# Sequence Changes in a Minibinder Against a STAS/SEC14 Domain-Containing Protein

The target is a STAS/SEC14 domain-containing protein from Sphingomonadales.

Target sequence: MYERIETQPGTIGIRLGETLSVDEINSLYAEAADALKAHDKLNYYVDARAWSHTGLEAGLHSLKMRLAHLDWFHRFARVAVVTDNALLNGAVTLLDLLTPMMDVRAFGAGDAEAGLRWCEGA

Starting minibinder sequence: MTLKEFVEEAFDLFDEAAETIPPEQYELLEIFLKRFGVDVFLIIVFGDGEEDEEEIEEAIEELFRDNSRILRLIRRRRRRR

Folding the sequences together gives this model.
Amino acid sequence: MYERIETQPGTIGIRLGETLSVDEINSLYAEAADALKAHDKLNYYVDARAWSHTGLEAGLHSLKMRLAHLDWFHRFARVAVVTDNALLNGAVTLLDLLTPMMDVRAFGAGDAEAGLRWCEGA
Amino acid sequence: MTLKEFVEEAFDLFDEAAETIPPEQYELLEIFLKRFGVDVFLIIVFGDGEEDEEEIEEAIEELFRDNSRILRLIRRRRRRR
């Protein structure tokens, strides 16, 4: 389950429920592809506070979608993830270190609004 | 599906990508492969599977072996172009 968050043009914002289905992953990629028609680069804001698990089939599907869009590494600039989970926070930090063309940051729940402003270019 | 099967299927996709993507995307595939260890970590921590410790260790061993093999292949192709 996910919902769209109201954001400035050029930023996609979502709020995750407990998990994402294969169909919801397809929907996320379709929405991003559509936004990339109007913007050379996007920012992406994910409120992951309610996210708790993933199925292995959904994870593999997400991997397939990411591999099919390798060129998107150059189409996103800032990625914000809101979480109070220390393990997810650490994973986001590692992803940032491993992804030289993007700035990827985790924000605690108390910093969610600041994270959105950062993601939108503040 | 099991964690081992997830890792096996992922590397089948990576092998296919290494054979079929255009050379200008080799650097991006290298970044993708370096990040994949974090993806496996997230599956272990947040996955809804019930793998035991031995199954996790086997998947991690396969991850390191196959990841290193494909990364070396991509890096060799990048240097030879």

Every structure and every effect described here is computed; no experiment has yet tested any of them.

## 1. L28A/I31V/F46H

The starting design serves as the running best, and this variant changes three residues of its second helix. L28 touches target L70, F73 and H74, while I31 reaches target F73, P100 and M101. Near the helix end, F46 lies against target W51, N85 and L88 and shares a backbone-backbone hydrogen bond with target T54. Together the three mutations are expected to hurt, so the running best stays as it was. A28 no longer reaches H74, V31 keeps only F73, and H46 keeps W51 while its side chain bonds to the backbone of target S52. The likely reason is lost nonpolar contact from smaller or more polar side chains, though the share of each mutation cannot be separated.

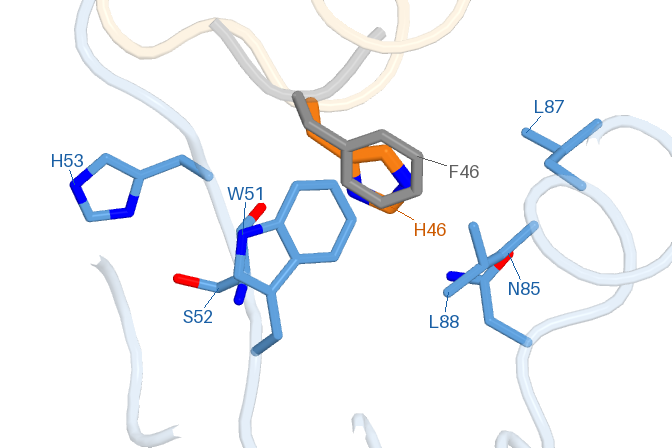
Close-up of F46H with target residues W51, S52, H53, N85, L87 and L88; the old side chain is gray, the new one orange and the target blue. Throughout, dashed lines are the polar contacts of just the one model drawn; only those that persist from model to model count as bonds in the text.

## 2. K34R

K34 sits on the second helix at the rim of the interface, where it only grazes target L98. The mutation to arginine keeps the positive charge on a somewhat larger side chain. Its predicted effect is negligible, and lysine remains in the running best. R34 makes the same marginal contact with L98. A side chain this peripheral probably has little influence on the modelled interaction.

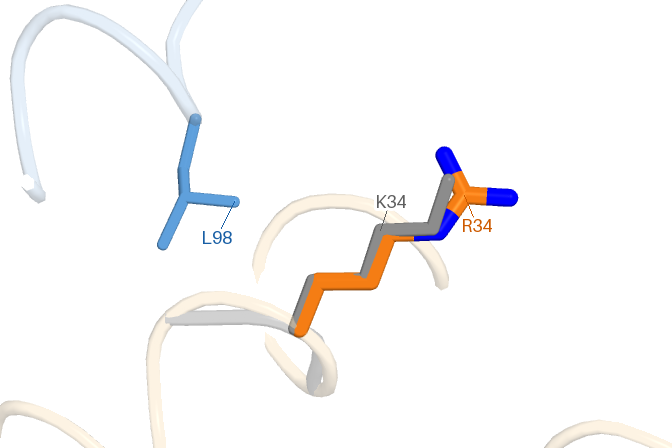
Close-up of K34R beside target L98.

## 3. F41W

F41, also on the second helix, packs against target L87 and A91. Tryptophan replaces one aromatic side chain with a larger one. The modelled interaction is about as strong as before, and F41 is retained. W41 holds on to L87 but loses A91, while several contacts shift on the first helix: binder L13, for instance, now meets target L63 and L67. One aromatic group may simply stand in for another against L87, with the extra size bringing no clear benefit.

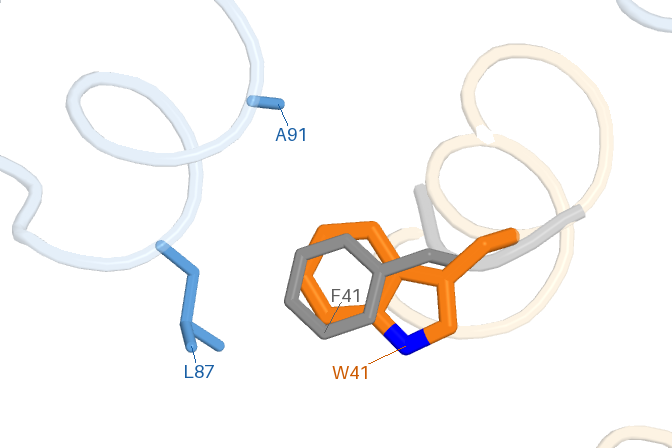
Close-up of F41W with target residues L87 and A91.

## 4. K34E

Here the same rim lysine, K34, becomes glutamate, which reverses its charge. The old residue's only neighbor on the target is L98, at the margin of contact. Little change is expected, and the running best keeps K34. E34 brushes L98 just as lysine does. Because L98 is uncharged, the sign of the charge facing it probably matters little.

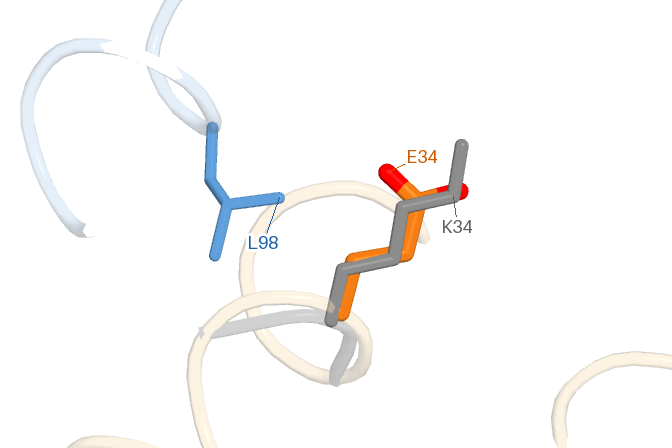
Close-up of K34E beside target L98.

## 5. F6Y/F32H/L42Q

This variant adds polarity at three interface positions. On the first helix, F6 lies against target L56, G59 and L60. On the second, F32 covers target L63, R66, L67, L70 and F73, and L42 touches target A91. The combination is predicted to weaken binding, and none of the three mutations is carried forward. Y6 and Q42 keep the contacts of the residues they replace, whereas H32 loses L63. Elsewhere, binder M1 gives up target E57 and L60. Placing polar groups against a largely nonpolar surface may carry a cost, but this variant does not show which mutation is responsible.

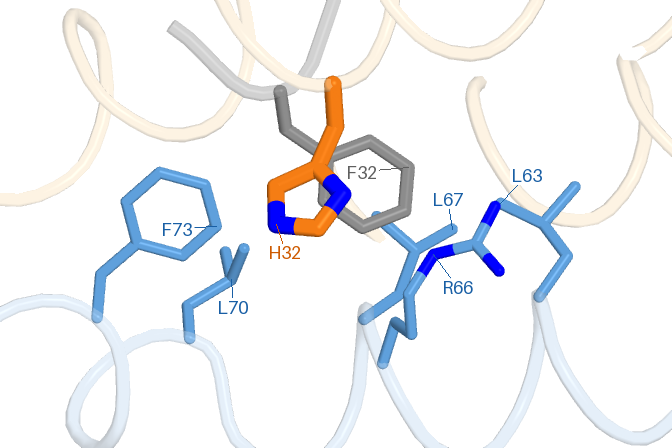
Close-up of F32H, one of the three mutations, with target residues L63, R66, L67, L70 and F73.

## 6. F46Y

In the running best, F46 packs on target W51, N85 and L88, and its backbone bonds with that of target T54. Tyrosine keeps the aromatic ring and adds a hydroxyl group. The mutation is expected neither to help nor to hurt appreciably, so phenylalanine stays. Y46 still packs on W51 and keeps the backbone bond, gains a hydrogen bond to N85, and touches L87 instead of L88. The new polar contact may only offset what is given up nearby, including binder F41's contact with target A91.

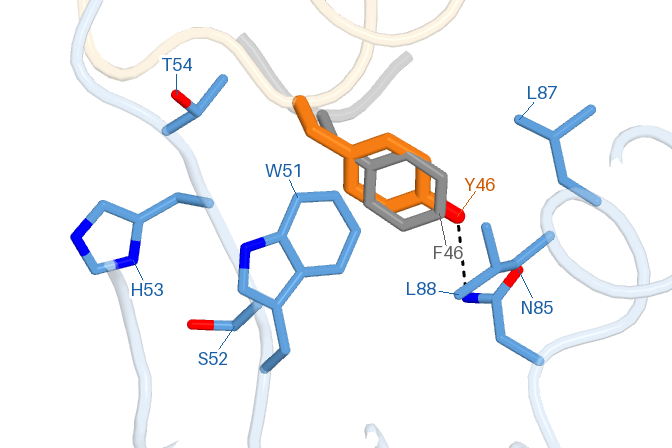
Close-up of F46Y with target residues W51, S52, H53, T54, N85, L87 and L88.

## 7. I21Y

I21 lies in the loop between the two helices and packs on target L70. Tyrosine is larger and carries a hydroxyl group. The computed strength of the interaction hardly moves, and I21 remains. Y21 keeps L70, adds contact with target L67 and forms a hydrogen bond to that residue's backbone. On the first helix, however, F14 loses its contacts with target L63 and L67 as L13 takes them up. The local gain is perhaps balanced by this rearrangement.

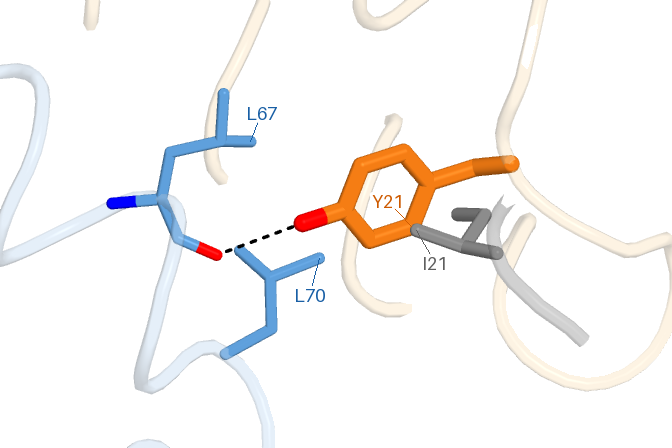
Close-up of I21Y with target residues L67 and L70.

## 8. F32H

This variant tests F32H alone. F32 sits at the center of the second helix's contact surface, against target L63, R66, L67, L70 and F73. With histidine there, the prediction is essentially unchanged, and the running best retains F32. H32 loses L63 but keeps the other four neighbors, while binder L13 newly touches L63. Histidine is also aromatic, which may explain why it is tolerated. The weaker prediction for F6Y/F32H/L42Q therefore does not appear to come from F32H by itself.

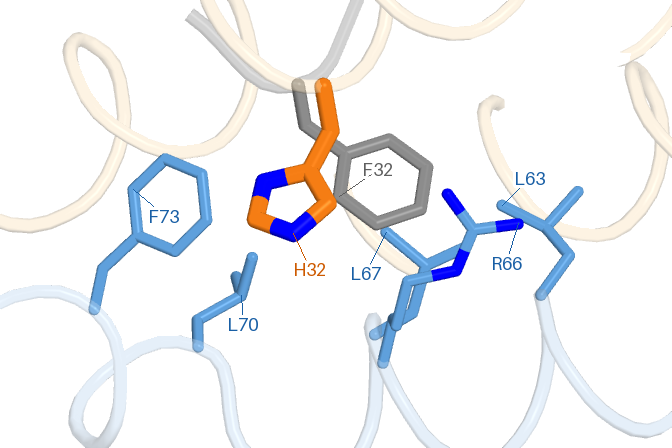
Close-up of F32H, made singly, with target residues L63, R66, L67, L70 and F73.

## 9. D48P

D48 follows the second helix, in a loop, and its backbone hydrogen-bonds with the backbone of target T54. Proline offers less backbone hydrogen-bonding capacity and a nonpolar side chain. The change makes no clear difference to predicted binding, so D48 stays in place. P48 loses the bond to T54 and packs on target L56 instead; binder M1 also loses target E57. A nonpolar contact may make up for the missing hydrogen bond.

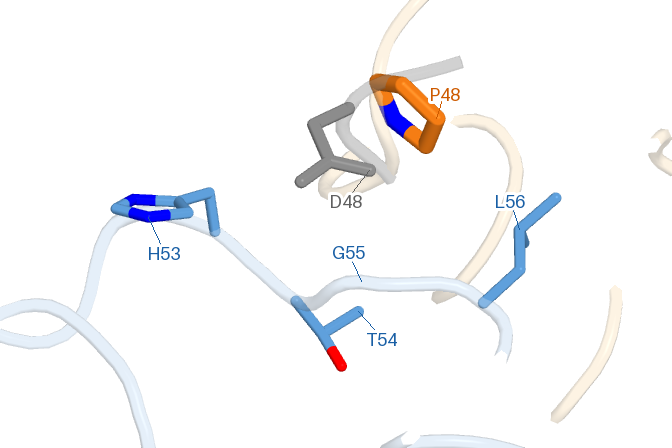
Close-up of D48P with target residues H53, T54, G55 and L56.

## 10. A17L

A17, on the first helix, makes a small contact with target L67. Leucine offers a larger nonpolar side chain at the same place. Predicted binding stays level, and alanine is kept. L17 touches only L67, as alanine did. Binder L13 gains L67, but I21 and L29 both lose target L70. Any benefit from the added bulk may be cancelled by those losses.

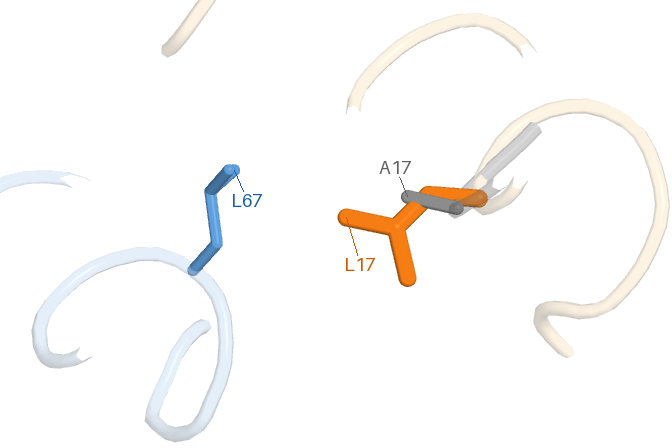
Close-up of A17L with target residue L67.

## 11. F14T

F14 lies on the first helix and packs on target L63 and L67. Threonine is smaller and more polar. This mutation is expected to help, and F14T enters the running best. T14 itself has no lasting contact with the target. Instead, binder F6 and L13 now touch L63, and L42 reaches target L88, although F32 loses L63. A plausible reading is that the bulky phenylalanine was dispensable because neighboring nonpolar residues can cover L63.

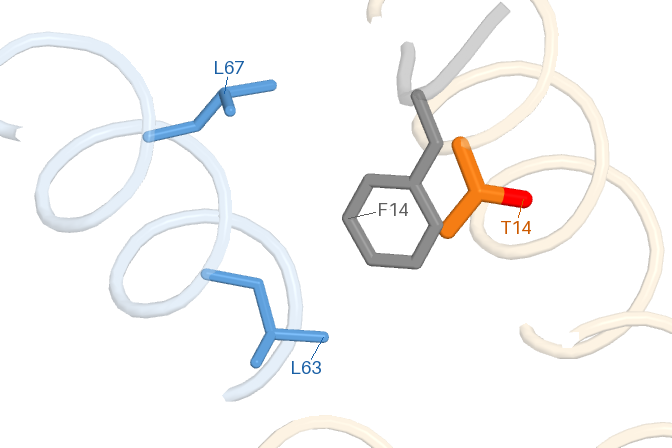
Close-up of F14T with target residues L63 and L67.

## 12. L28F

With T14 in place, L28 still packs on target L70, F73 and H74. Phenylalanine puts a larger, aromatic side chain at this position. The modelled interaction gets much weaker, and L28 is retained. The binder settles in a shifted position on the target, and F28 touches only F73. Contacts elsewhere disappear too: M1 loses target E57, L13 loses L63 and I31 loses P100. The larger side chain may fit poorly in this version of the binder.

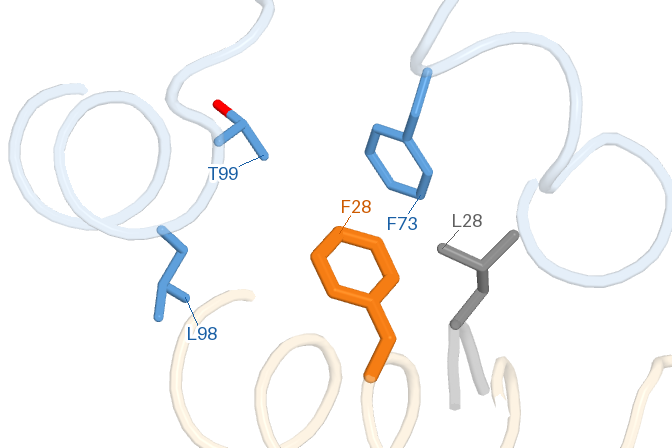
Close-up of L28F with target residues F73, L98 and T99, the old binder laid onto the new pose.

## 13. F11M/L28D/F46S

Three mutations are made together in the F14T background. F11, on the first helix, has no steady target contact. L28 packs on target L70, F73 and H74. F46 touches target W51, N85 and L87, and its backbone bonds with that of T54. The combined variant is predicted to bind better, and all three mutations join F14T in the running best. M11 still makes no steady contact. D28 stays against L70 and H74 and hydrogen-bonds to H74, while S46 packs on W51 and H53, its side chain bonding to the backbone of T54. The new polar side chains may suit these polar partners, but the gain cannot be assigned to any single mutation.

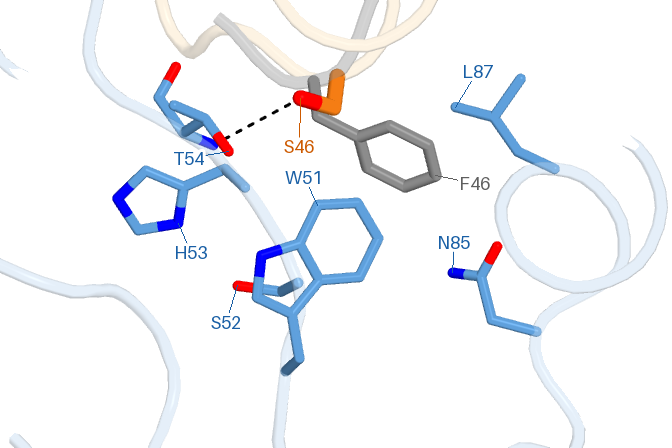
Close-up of F46S, one of the three mutations, with target residues W51, S52, H53, T54, N85 and L87.

## 14. F6Y

F6 packs on target L56 and L60 in the updated running best. Tyrosine adds a hydroxyl group to the ring. Alone, this mutation is expected to hurt, and F6 stays. Y6 touches the same two leucines, so its own contacts do not explain the result; farther away, binder I21 loses target L67 and D28 no longer packs on H74. The added polarity may be unwelcome beside leucines.

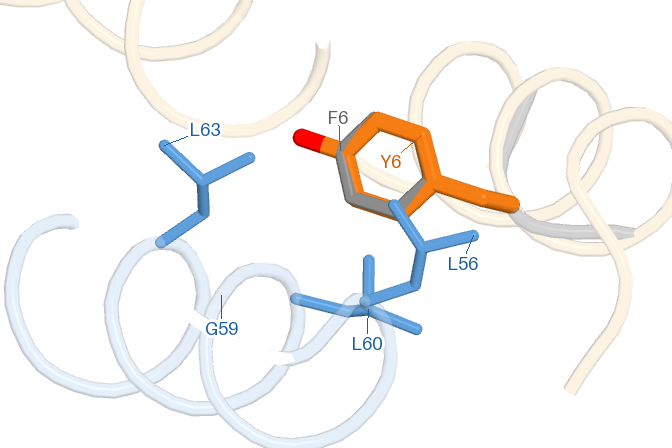
Close-up of F6Y with target residues L56, G59, L60 and L63.

## 15. D28F

D28 packs on target L70 and H74 and hydrogen-bonds to H74. Phenylalanine exchanges its negative charge for a large nonpolar ring. Overall, the modelled interaction is neither clearly stronger nor clearly weaker, and D28 remains. F28 gives up the hydrogen bond but touches L70, D71, F73, H74 and M101. Broader packing may compensate for the lost polar contact. Phenylalanine is thus tolerated here, unlike in the earlier L28F variant, which suggests that its effect depends on the rest of the binder.

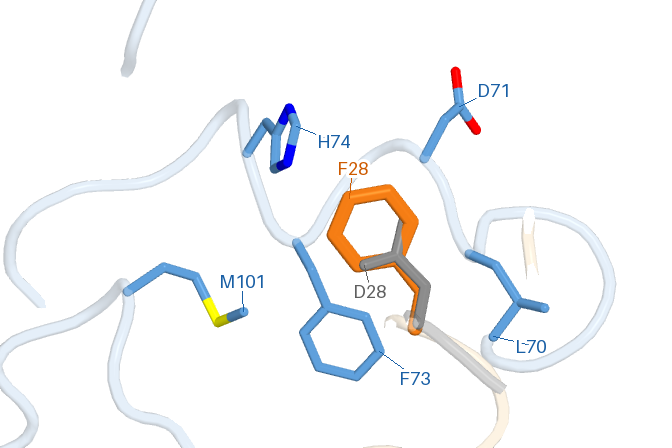
Close-up of D28F with target residues L70, D71, F73, H74 and M101.

## 16. F32V

F32 packs on target R66, L67, L70 and F73. Valine is nonpolar too, but smaller and not aromatic. A large loss of predicted binding follows, and F32 is kept. V32 loses R66, and the first helix and loop shift their contacts: L13 exchanges target L63 and L67 for L60, while I21 loses L67. The missing aromatic bulk is a likely cause, in keeping with histidine's milder effect at this position.

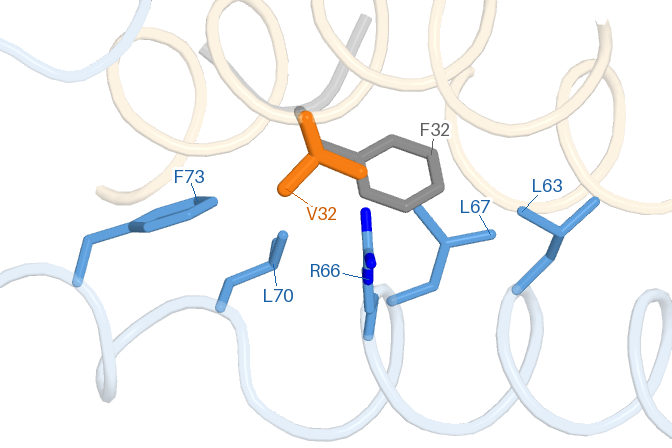
Close-up of F32V with target residues L63, R66, L67, L70 and F73.

## The final design

The overall best design is the running best carrying F11M, F14T, L28D and F46S. It is predicted to bind far better than the starting design.

Final minibinder sequence: MTLKEFVEEAMDLTDEAAETIPPEQYEDLEIFLKRFGVDVFLIIVSGDGEEDEEEIEEAIEELFRDNSRILRLIRRRRRRR

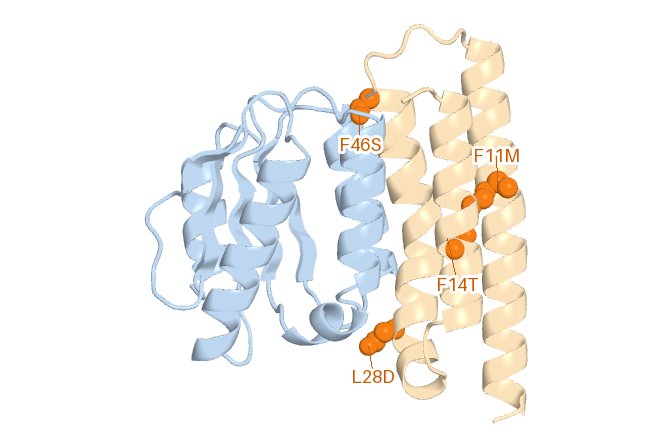
The whole final complex, with the target in pale blue, the binder in pale orange and the side chains that differ from the start shown as orange spheres.

## What this target wants from a binder

The predictions favor a nonpolar binder surface against the target's leucine-rich helices. F32 is its clearest anchor, beside target R66, L67, L70 and F73: an aromatic side chain is favored there, histidine is tolerated, and the smaller valine is best avoided. F6 should stay nonpolar against target L56 and L60, since tyrosine is expected to hurt even with those contacts intact.

Bulk is not useful everywhere. Threonine is favored over phenylalanine at position 14, where L13 can cover target L63, and enlarging A17 offers no clear gain. Position 28 depends on context: aspartate can bond to target H74, yet phenylalanine does about as well in the final background. Serine at position 46 can bond to the backbone of target T54, but its benefit was seen only alongside other mutations.

Position 34 accepts either charge, and position 41 either phenylalanine or tryptophan. D39, which forms a salt bridge with target R66, and V38, which packs on target A91, L94 and L95, were never varied; keeping them is a cautious choice rather than a tested lesson.